# A helical minibinder against a Percomorphaceae CARD domain-containing protein

The starting design is a 92-residue minibinder that lays two helices against a CARD domain-containing protein from Percomorphaceae. Every structure and outcome here reflects a computational prediction of the interface, and none comes from an experiment.

Target sequence, possibly a single domain of the protein: MSRLLTVRSQFIERVSEPVLNKLLDKLLQQRVINDQEMESVRSQQSRADKARDVMDTVRRKGREARLLLIAALCEEDRCLSTELNLNEDRLGKSL

Starting design: SLEELENLIENLEEDMDEYMKFLEKNPLTEKQLKEILRAIGSMAKAAESRLESYGFDKNSKEWKIARKAKSFIKKLKKLIKEAKKEEKKQSQ

In silico complex, binder last:
């Protein structure tokens, strides 16, 4: 299984909407995303599509943006953050 | 910014390379193919827009990566069609 596909699928499947809202607030505060990107995520009709939009937005940015997402998630859902970080760490020397 | 575009191009090339290698070794479901298409499509659309806005040379490394992504997207769309057709036959 592709590690990228695994990380993507786990985030989409497991992140809750309350956690997504907190992640969005943190990413905006840290200037990882802008107001337009925030509104794009909020306009999605399902939790899963919101999660996809967050992941896609962060992937359009640099490695620092991905690390900030993982760090923010660690504060809000440590178990999920640990799983995502372990899957990224299997390629992690390129990060 | 130019730095953000450089990072976007690096991410696009890296992710595309991983997905292409995975596809060579594994058949994927329609759902998996659609997730790859959405992920690569997101980066490719942004890359094309920014490369045009900054006026990058069409022969540049960056444009070559963007065109490779467009070709990969076309392949993914074809594979999704094939996966859809196969699922429909099995459900009959």
């Amino acid at each position: 299984m592709s590690r990228l596909l695994t990380v993507r699928s786990q985030f989409i499947e497991r992140v809750s909407e309350p956690v997504l809202n907190k992640l969005l607030d943190k990413l905006l505060q840290q200037r990882v995303i802008n107001d337009q990107e925030m509104e794009s995520v909020r306009s999605q009709q399902s939790r899963a599509d919101k999660a996809r939009d967050v992941m896609d937005t962060v992937r359009r940015k640099g490695r620092e943006a991905r690390l900030l997402l993982i760090a923010a998630l660690c504060e809000e859902d440590r178990c999920l953050s640990t799983e995502l970080n372990l899957n990224e760490d299997r390629l992690g020397k390129s990060l | 910014s130019l730095e953000e575009l450089e990072n976007l191009i690096e991410n696009l090339e890296e992710d595309m390379d991983e997905y292409m290698k995975f596809l060579e070794k594994n058949p994927l479901t329609e759902k998996q193919l659609k997730e790859i298409l959405r992920a690569i499509g997101s980066m490719a659309k942004a890359a094309e827009s920014r490369l045009e806005s900054y006026g990058f040379d069409k022969n540049s490394k960056e444009w070559k990566i963007a065109r490779k992504a467009k070709s990969f997207i076309k392949k993914l769309k074809k594979l999704i069609k094939e996966a859809k057709k196969e699922e429909k036959k099995q459900s009959q």

Target residues are always marked as such; all others belong to the binder. Helix 1 runs from N7, L8 and N11, beside target residues 59–62, through D15, which pairs with target R59, to E18, Y19 and F22 at the target's N-terminus. On helix 2, Q32 and I36 rest on target L5, E35 and R38 meet charged residues around target R52, and S42 and M43 reach target R60.

Each trial mutates the incumbent, the best design so far, and is compared with it.

## The charged centre and its neighbours

Trial 1 is D15→L + E35→Q. D15 forms a salt bridge with target R59 and touches target L4, while E35 bridges target R8 and R52. The pair is computed to be strongly unfavorable, and no reliable binding pose emerges. Removing carboxylates that face arginines is the likely cause, although the two effects cannot be separated.

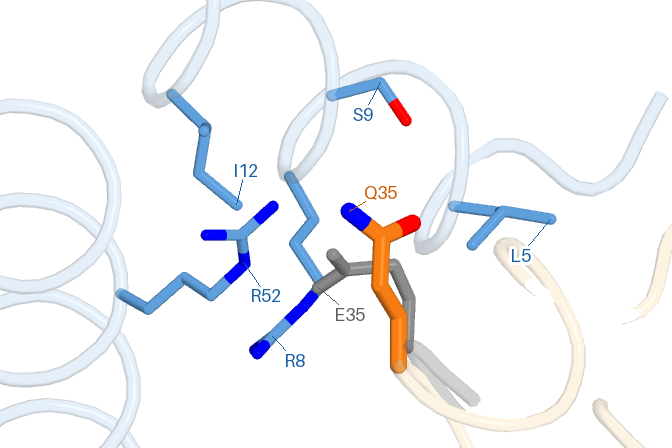
E35→Q near target R8 and R52, with the old side chain in gray, the new one in orange and target residues in blue. Dashes in these pictures mark polar contacts in a single prediction; the text follows the consensus of the predictions, so the two can differ.

Trial 2, D15→Y + Q32→Y, replaces the partner of target R59 and a glutamine lying against target L5. This too is computed to be strongly unfavorable, leaving the binder's placement uncertain. Lost charge, added aromatic bulk or both could be responsible.

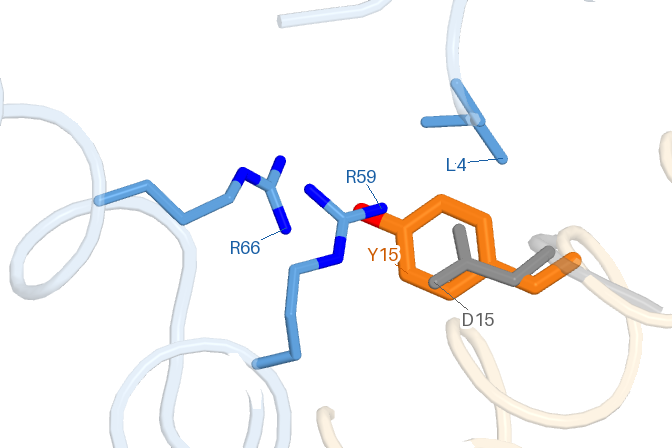
D15→Y with target L4, R59 and R66.

In trial 3, Q32→E + R50→Q alters the same neighbour of target L5 and a helix 2 arginine with no lasting target contact. The combination is computed to be unfavorable, though less severely. E32 still rests on target L5 and Q50 remains unengaged, so the contacts do not explain the decline.

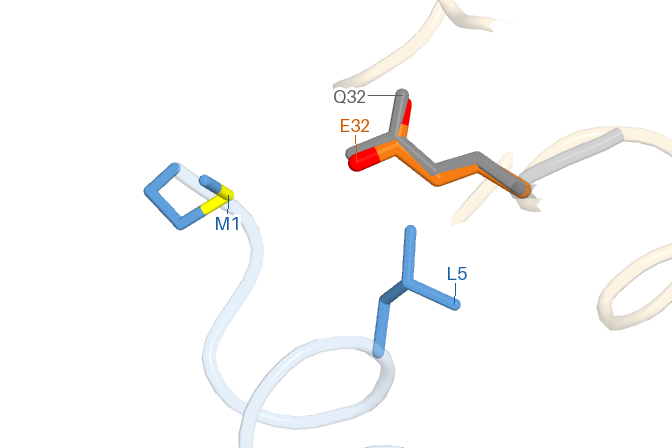
Q32→E beside target M1 and L5.

Trial 4 makes A39→W on helix 2, where alanine only grazes target R8 and D56. The mutation is computed to be highly unfavorable, with no dependable pose. The indole ring is probably too large for the space between the helix and this charged surface.

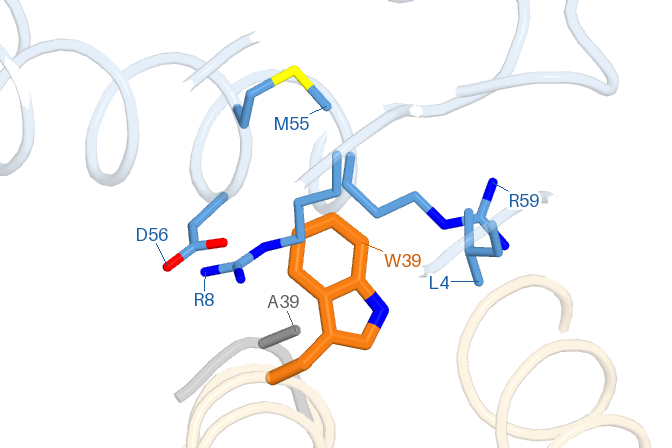
A39→W among target L4, R8, D56 and R59.

Trial 5 is R38→K. The arginine forms salt bridges with target D49 and D56 while lying against target R52 and near target R8, both of like charge. Lysine is computed to be strongly unfavorable, and the complex becomes poorly defined. Positive charge alone appears insufficient; the broad guanidinium group may span the acids in a way that a single amine cannot.

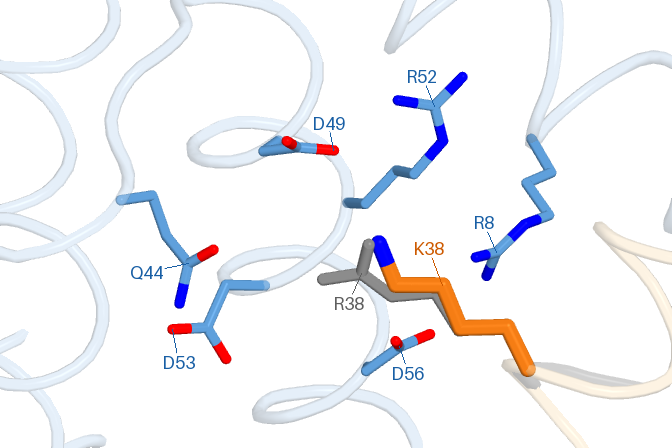
R38→K with target R8, D49, R52 and D56.

Trial 6 applies D15→Y alone, at the contact with target L4 and R59. It is computed to be strongly unfavorable and yields no trustworthy pose. This mutation is thus sufficient for a loss like that of trial 2, plausibly because a bulky neutral ring cannot replace the salt bridge.

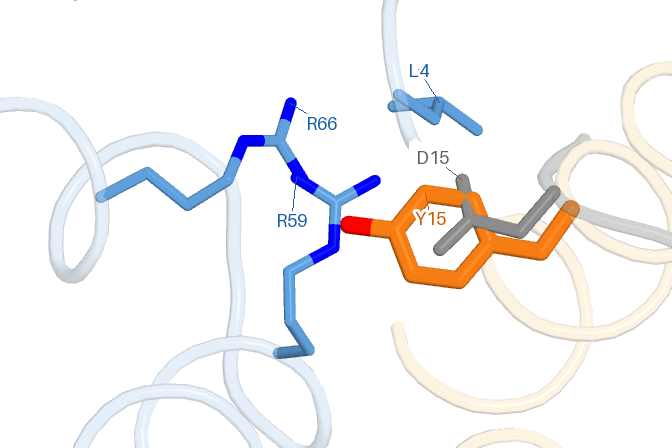
D15→Y beside target L4, R59 and R66.

In trial 7, E35→K reverses the charge of the residue bridging target R8 and R52. The reversal is computed to be very unfavorable. The binder cannot be placed with confidence, as might be expected when attraction to the arginines turns into repulsion.

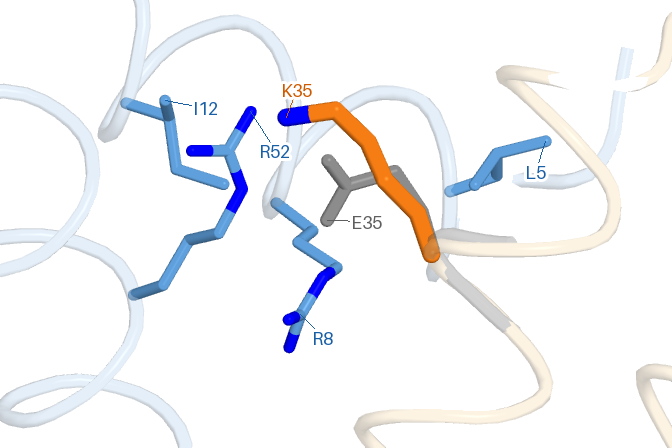
E35→K with target L5, R8, I12 and R52.

Trial 8 combines E18→Y + Q32→S. E18 hydrogen-bonds to target S2 and the backbone of target L4, against which it also lies; Q32 touches target L5. Together they are computed to be strongly unfavorable, with no settled pose. Tyrosine may disrupt the hydrogen bonds and serine may fall short of the leucine, but neither is tested alone.

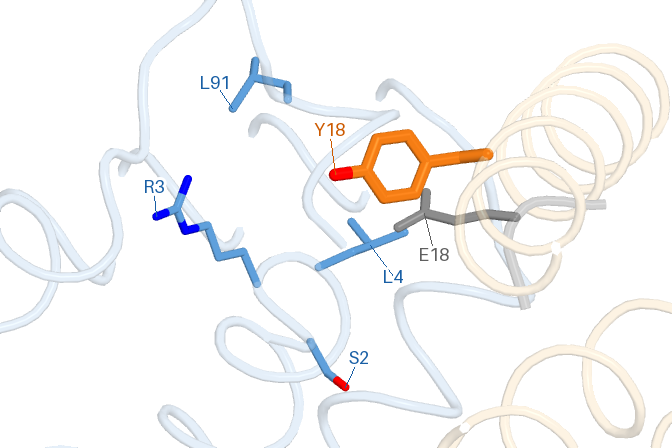
E18→Y near target S2, R3 and L4.

Trial 9, R38→M + A39→Y, changes the partner of target D49 and D56 along with the alanine that skims target R8 and D56. The variant is computed to be highly unfavorable, and its position on the target is unresolved. Lost salt bridges and crowding at position 39 are both plausible, in line with trials 5 and 4.

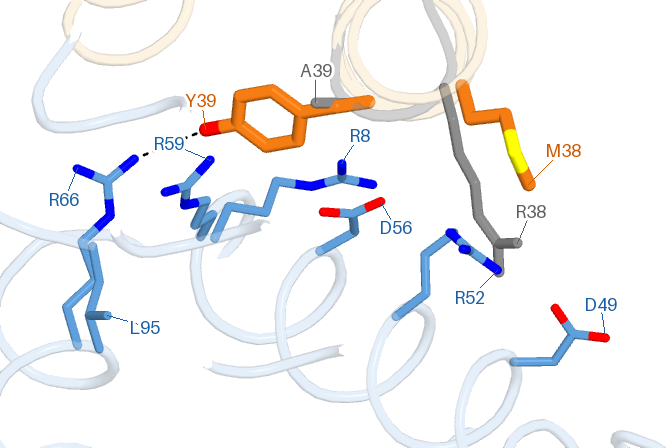
R38→M + A39→Y with target R8, D49, R52, D56 and R59.

## Helix 1 and the target's N-terminus

Trial 10, D15→E, lengthens the acid that meets target L4 and R59 by one methylene. The change is computed to be strongly unfavorable, so the starting design remains the incumbent. E15 keeps both partners, salt bridge included, but E18 loses its hydrogen bond to the backbone of target L4. The longer side chain may shift helix 1, although the contacts scarcely account for so large an effect.

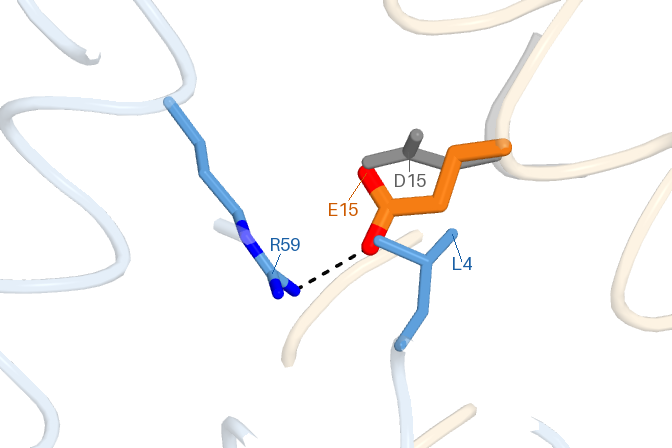
D15→E beside target L4 and R59.

Trial 11 makes F22→D, replacing a ring that lies against target M1 and S2. Aspartate is computed to be favorable and enters the incumbent. D22 retains both neighbours and adds hydrogen bonds to the side chain and backbone of target S2, while E18 loses its contacts with target S2 and L4. A short hydrogen-bond acceptor seems to suit this terminal segment better than an aromatic ring does.

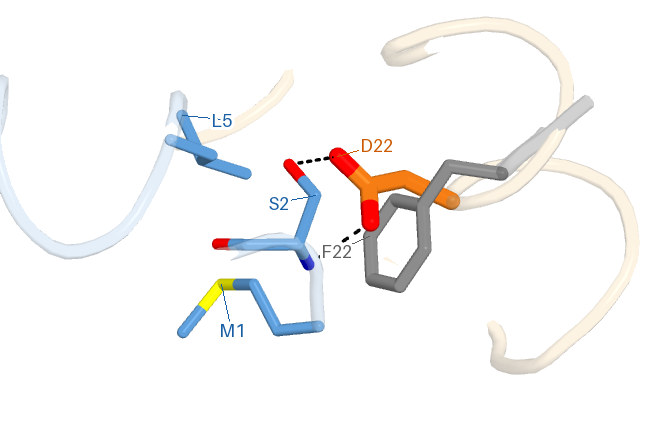
F22→D with target M1, S2 and L5.

## Helix 2 and the periphery

Trial 12 is L28→Y + E35→F. L28, in the loop between the helices, brushes target L5, and E35 pairs with target R8 and R52. The double mutation is computed to be strongly unfavorable, without a credible pose. Loss of the acid at position 35 would fit trials 1 and 7, though the loop tyrosine may contribute.

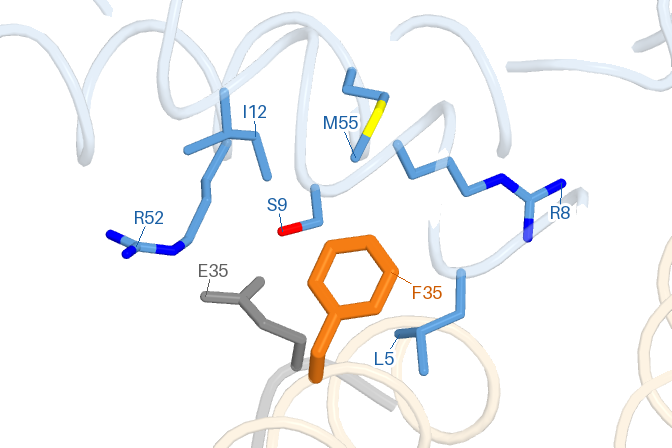
E35→F among target L5, R8, I12 and R52.

Trial 13, I9→V, trims a helix 1 residue that has no persistent contact with the target. It is computed to be essentially neutral and is not carried forward. V9 also stays clear of the target, suggesting that the missing methyl group matters little.

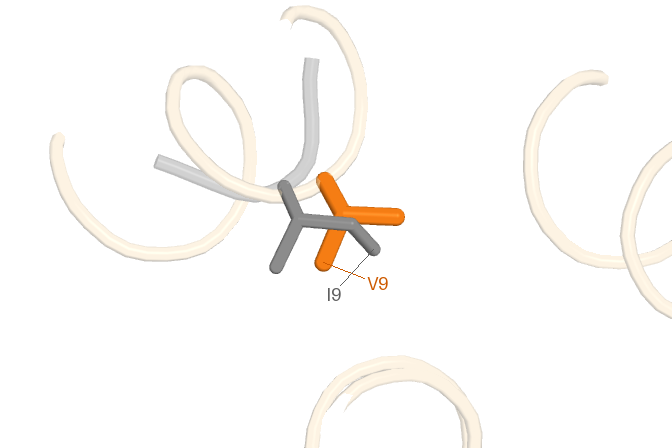
I9→V, with no target residue close enough to be drawn.

Trial 14 combines K31→E + R38→A. In the incumbent, K31 on helix 2 pairs with target E13, and R38 pairs with target D49 and leans on target R52. The result is computed to be very unfavorable. Neither new residue holds a target contact, and helix 1 changes partners: D15 trades target R59 for target R66, E14 gains target R63, and N11 loses its hydrogen bond to target R66. Removing the basic side chains from helix 2 may let the whole binder shift.

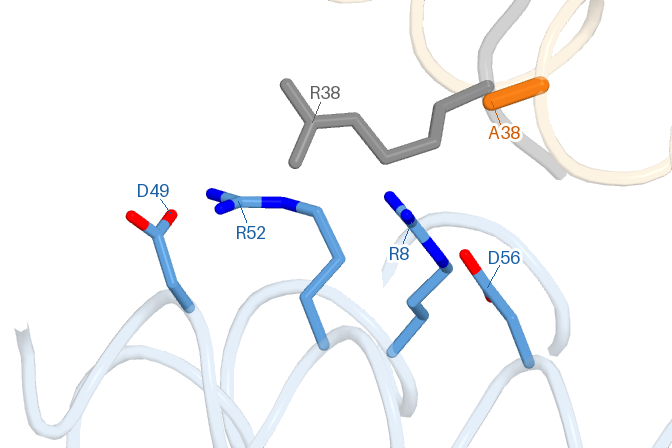
R38→A with target R8, D49, R52 and D56.

In trial 15, E10→Q + E35→K neutralizes a helix 1 acid without a steady target partner and reverses the charge facing target R8 and R52. This pair is computed to be strongly unfavorable, and no clear binding mode remains. E35→K did comparable damage alone in trial 7, so it probably suffices here.

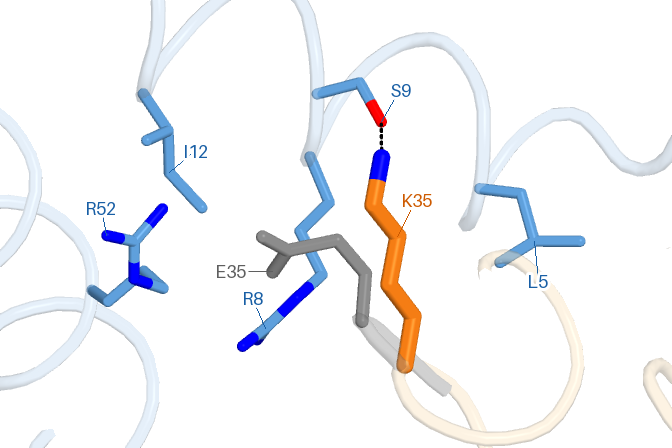
E35→K near target R8, S9, I12 and R52.

Trial 16, L23→V + S49→K, mutates one residue on helix 1 and one on helix 2, neither in regular contact with the target. The combination is computed to be favorable, and both mutations join D22 in the incumbent. V23 and K49 likewise make no lasting target contact, which leaves the gain unexplained. An indirect effect on helix packing or stability is possible, but cannot be assigned to either.

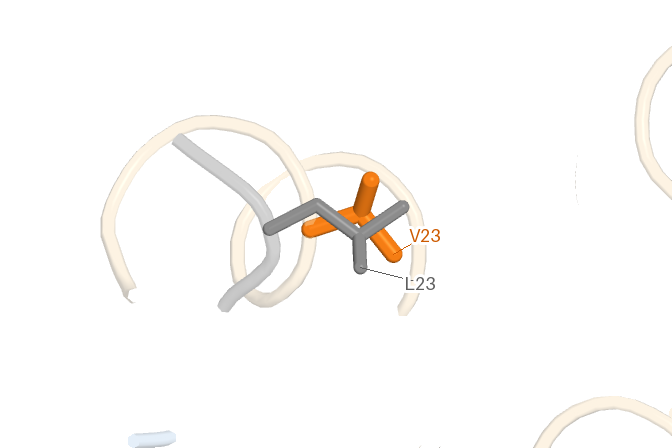
L23→V, with no target residue near enough to appear.

## Contacts along both helices

Trial 17 is Q32→L + S42→I. Q32 now only skims target M1 and L5, whereas S42 lies against target D56 and hydrogen-bonds to target R60. These substitutions are computed to be strongly unfavorable, giving no reliable pose. Isoleucine puts a branched hydrocarbon in place of a hydroxyl at a polar site, a likely cost, although L32 may share the responsibility.

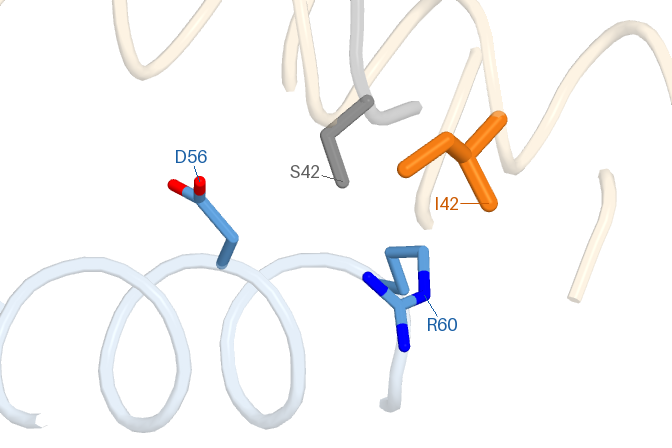
S42→I beside target D56 and R60.

Trial 18, D15→E + D22→F, extends the partner of target R59 and restores phenylalanine where aspartate hydrogen-bonds to target S2. It is computed to be highly unfavorable. E15 keeps the salt bridge, while F22 touches target M1, S2 and L5 without hydrogen bonding. E18 recovers its original contacts, and R38 loses target D49. Trials 10 and 11 suggest that both mutations contribute to the decline.

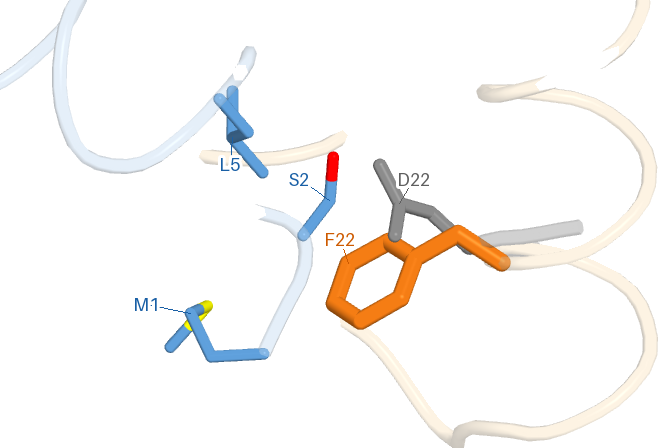
D22→F with target M1, S2 and L5.

Trial 19 makes K25→E + A39→D. K25 on helix 1 has no stable target contact, and A39 lightly touches target R8 and D56. The pair is computed to be favorable, and both mutations are kept. E25 remains unengaged, but D39 forms salt bridges with target R8 and R59 despite the like charge of nearby target D56. E10 and N11 gain polar contacts with target R63, while N11 gives up hydrogen bonds to target R59 and R66, and R38 loses target D49. The bridges from D39 offer a plausible explanation, though its effect is not isolated from that of E25.

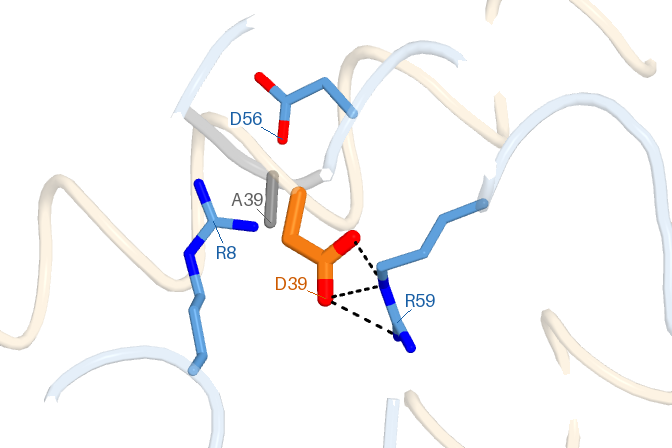
A39→D among target R8, D56 and R59.

## The whole interface

The best design is that of trial 19. It carries F22→D + L23→V + K25→E + A39→D + S49→K and is computed to be far more favorable than the start.

Final design: SLEELENLIENLEEDMDEYMKDVEENPLTEKQLKEILRDIGSMAKAAEKRLESYGFDKNSKEWKIARKAKSFIKKLKKLIKEAKKEEKKQSQ

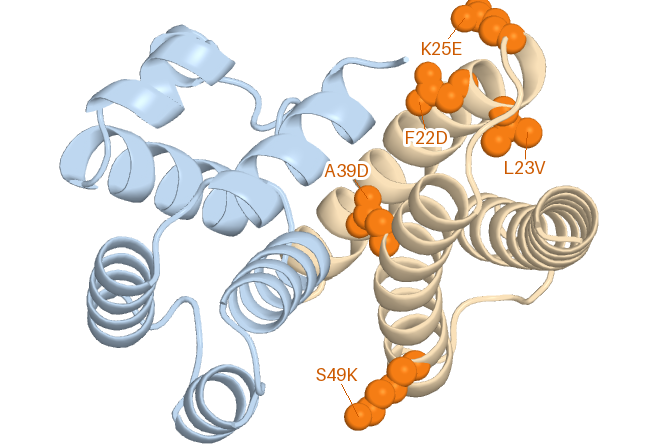
The final complex, with the target in pale blue, the binder in pale orange and side chains that differ from the start as orange spheres.

The predictions favor a binder that meets this arginine-rich surface with well-placed acids: aspartate at 15 for target R59 and R66, glutamate at 35 for target R8 and R52, and, on the evidence of a paired mutation, aspartate at 39 for target R8 and R59. They also favor aspartate at 22 to hydrogen-bond with target S2, and arginine at 38 beside target D49 and D56. In the final model, K31 pairs with target E13, the small hydroxyl side chain of S42 meets target R60, and Y19 and I36, neither tested by mutation, cover the hydrophobic patch at target L4 and L5.

The predictions disfavor removing the acid at 15 or 35, placing an aromatic ring at 39, and making 32 and 42 hydrophobic together. They also disfavor the charge-preserving D15→E and R38→K, so this target appears to select for side-chain length and shape as well as charge.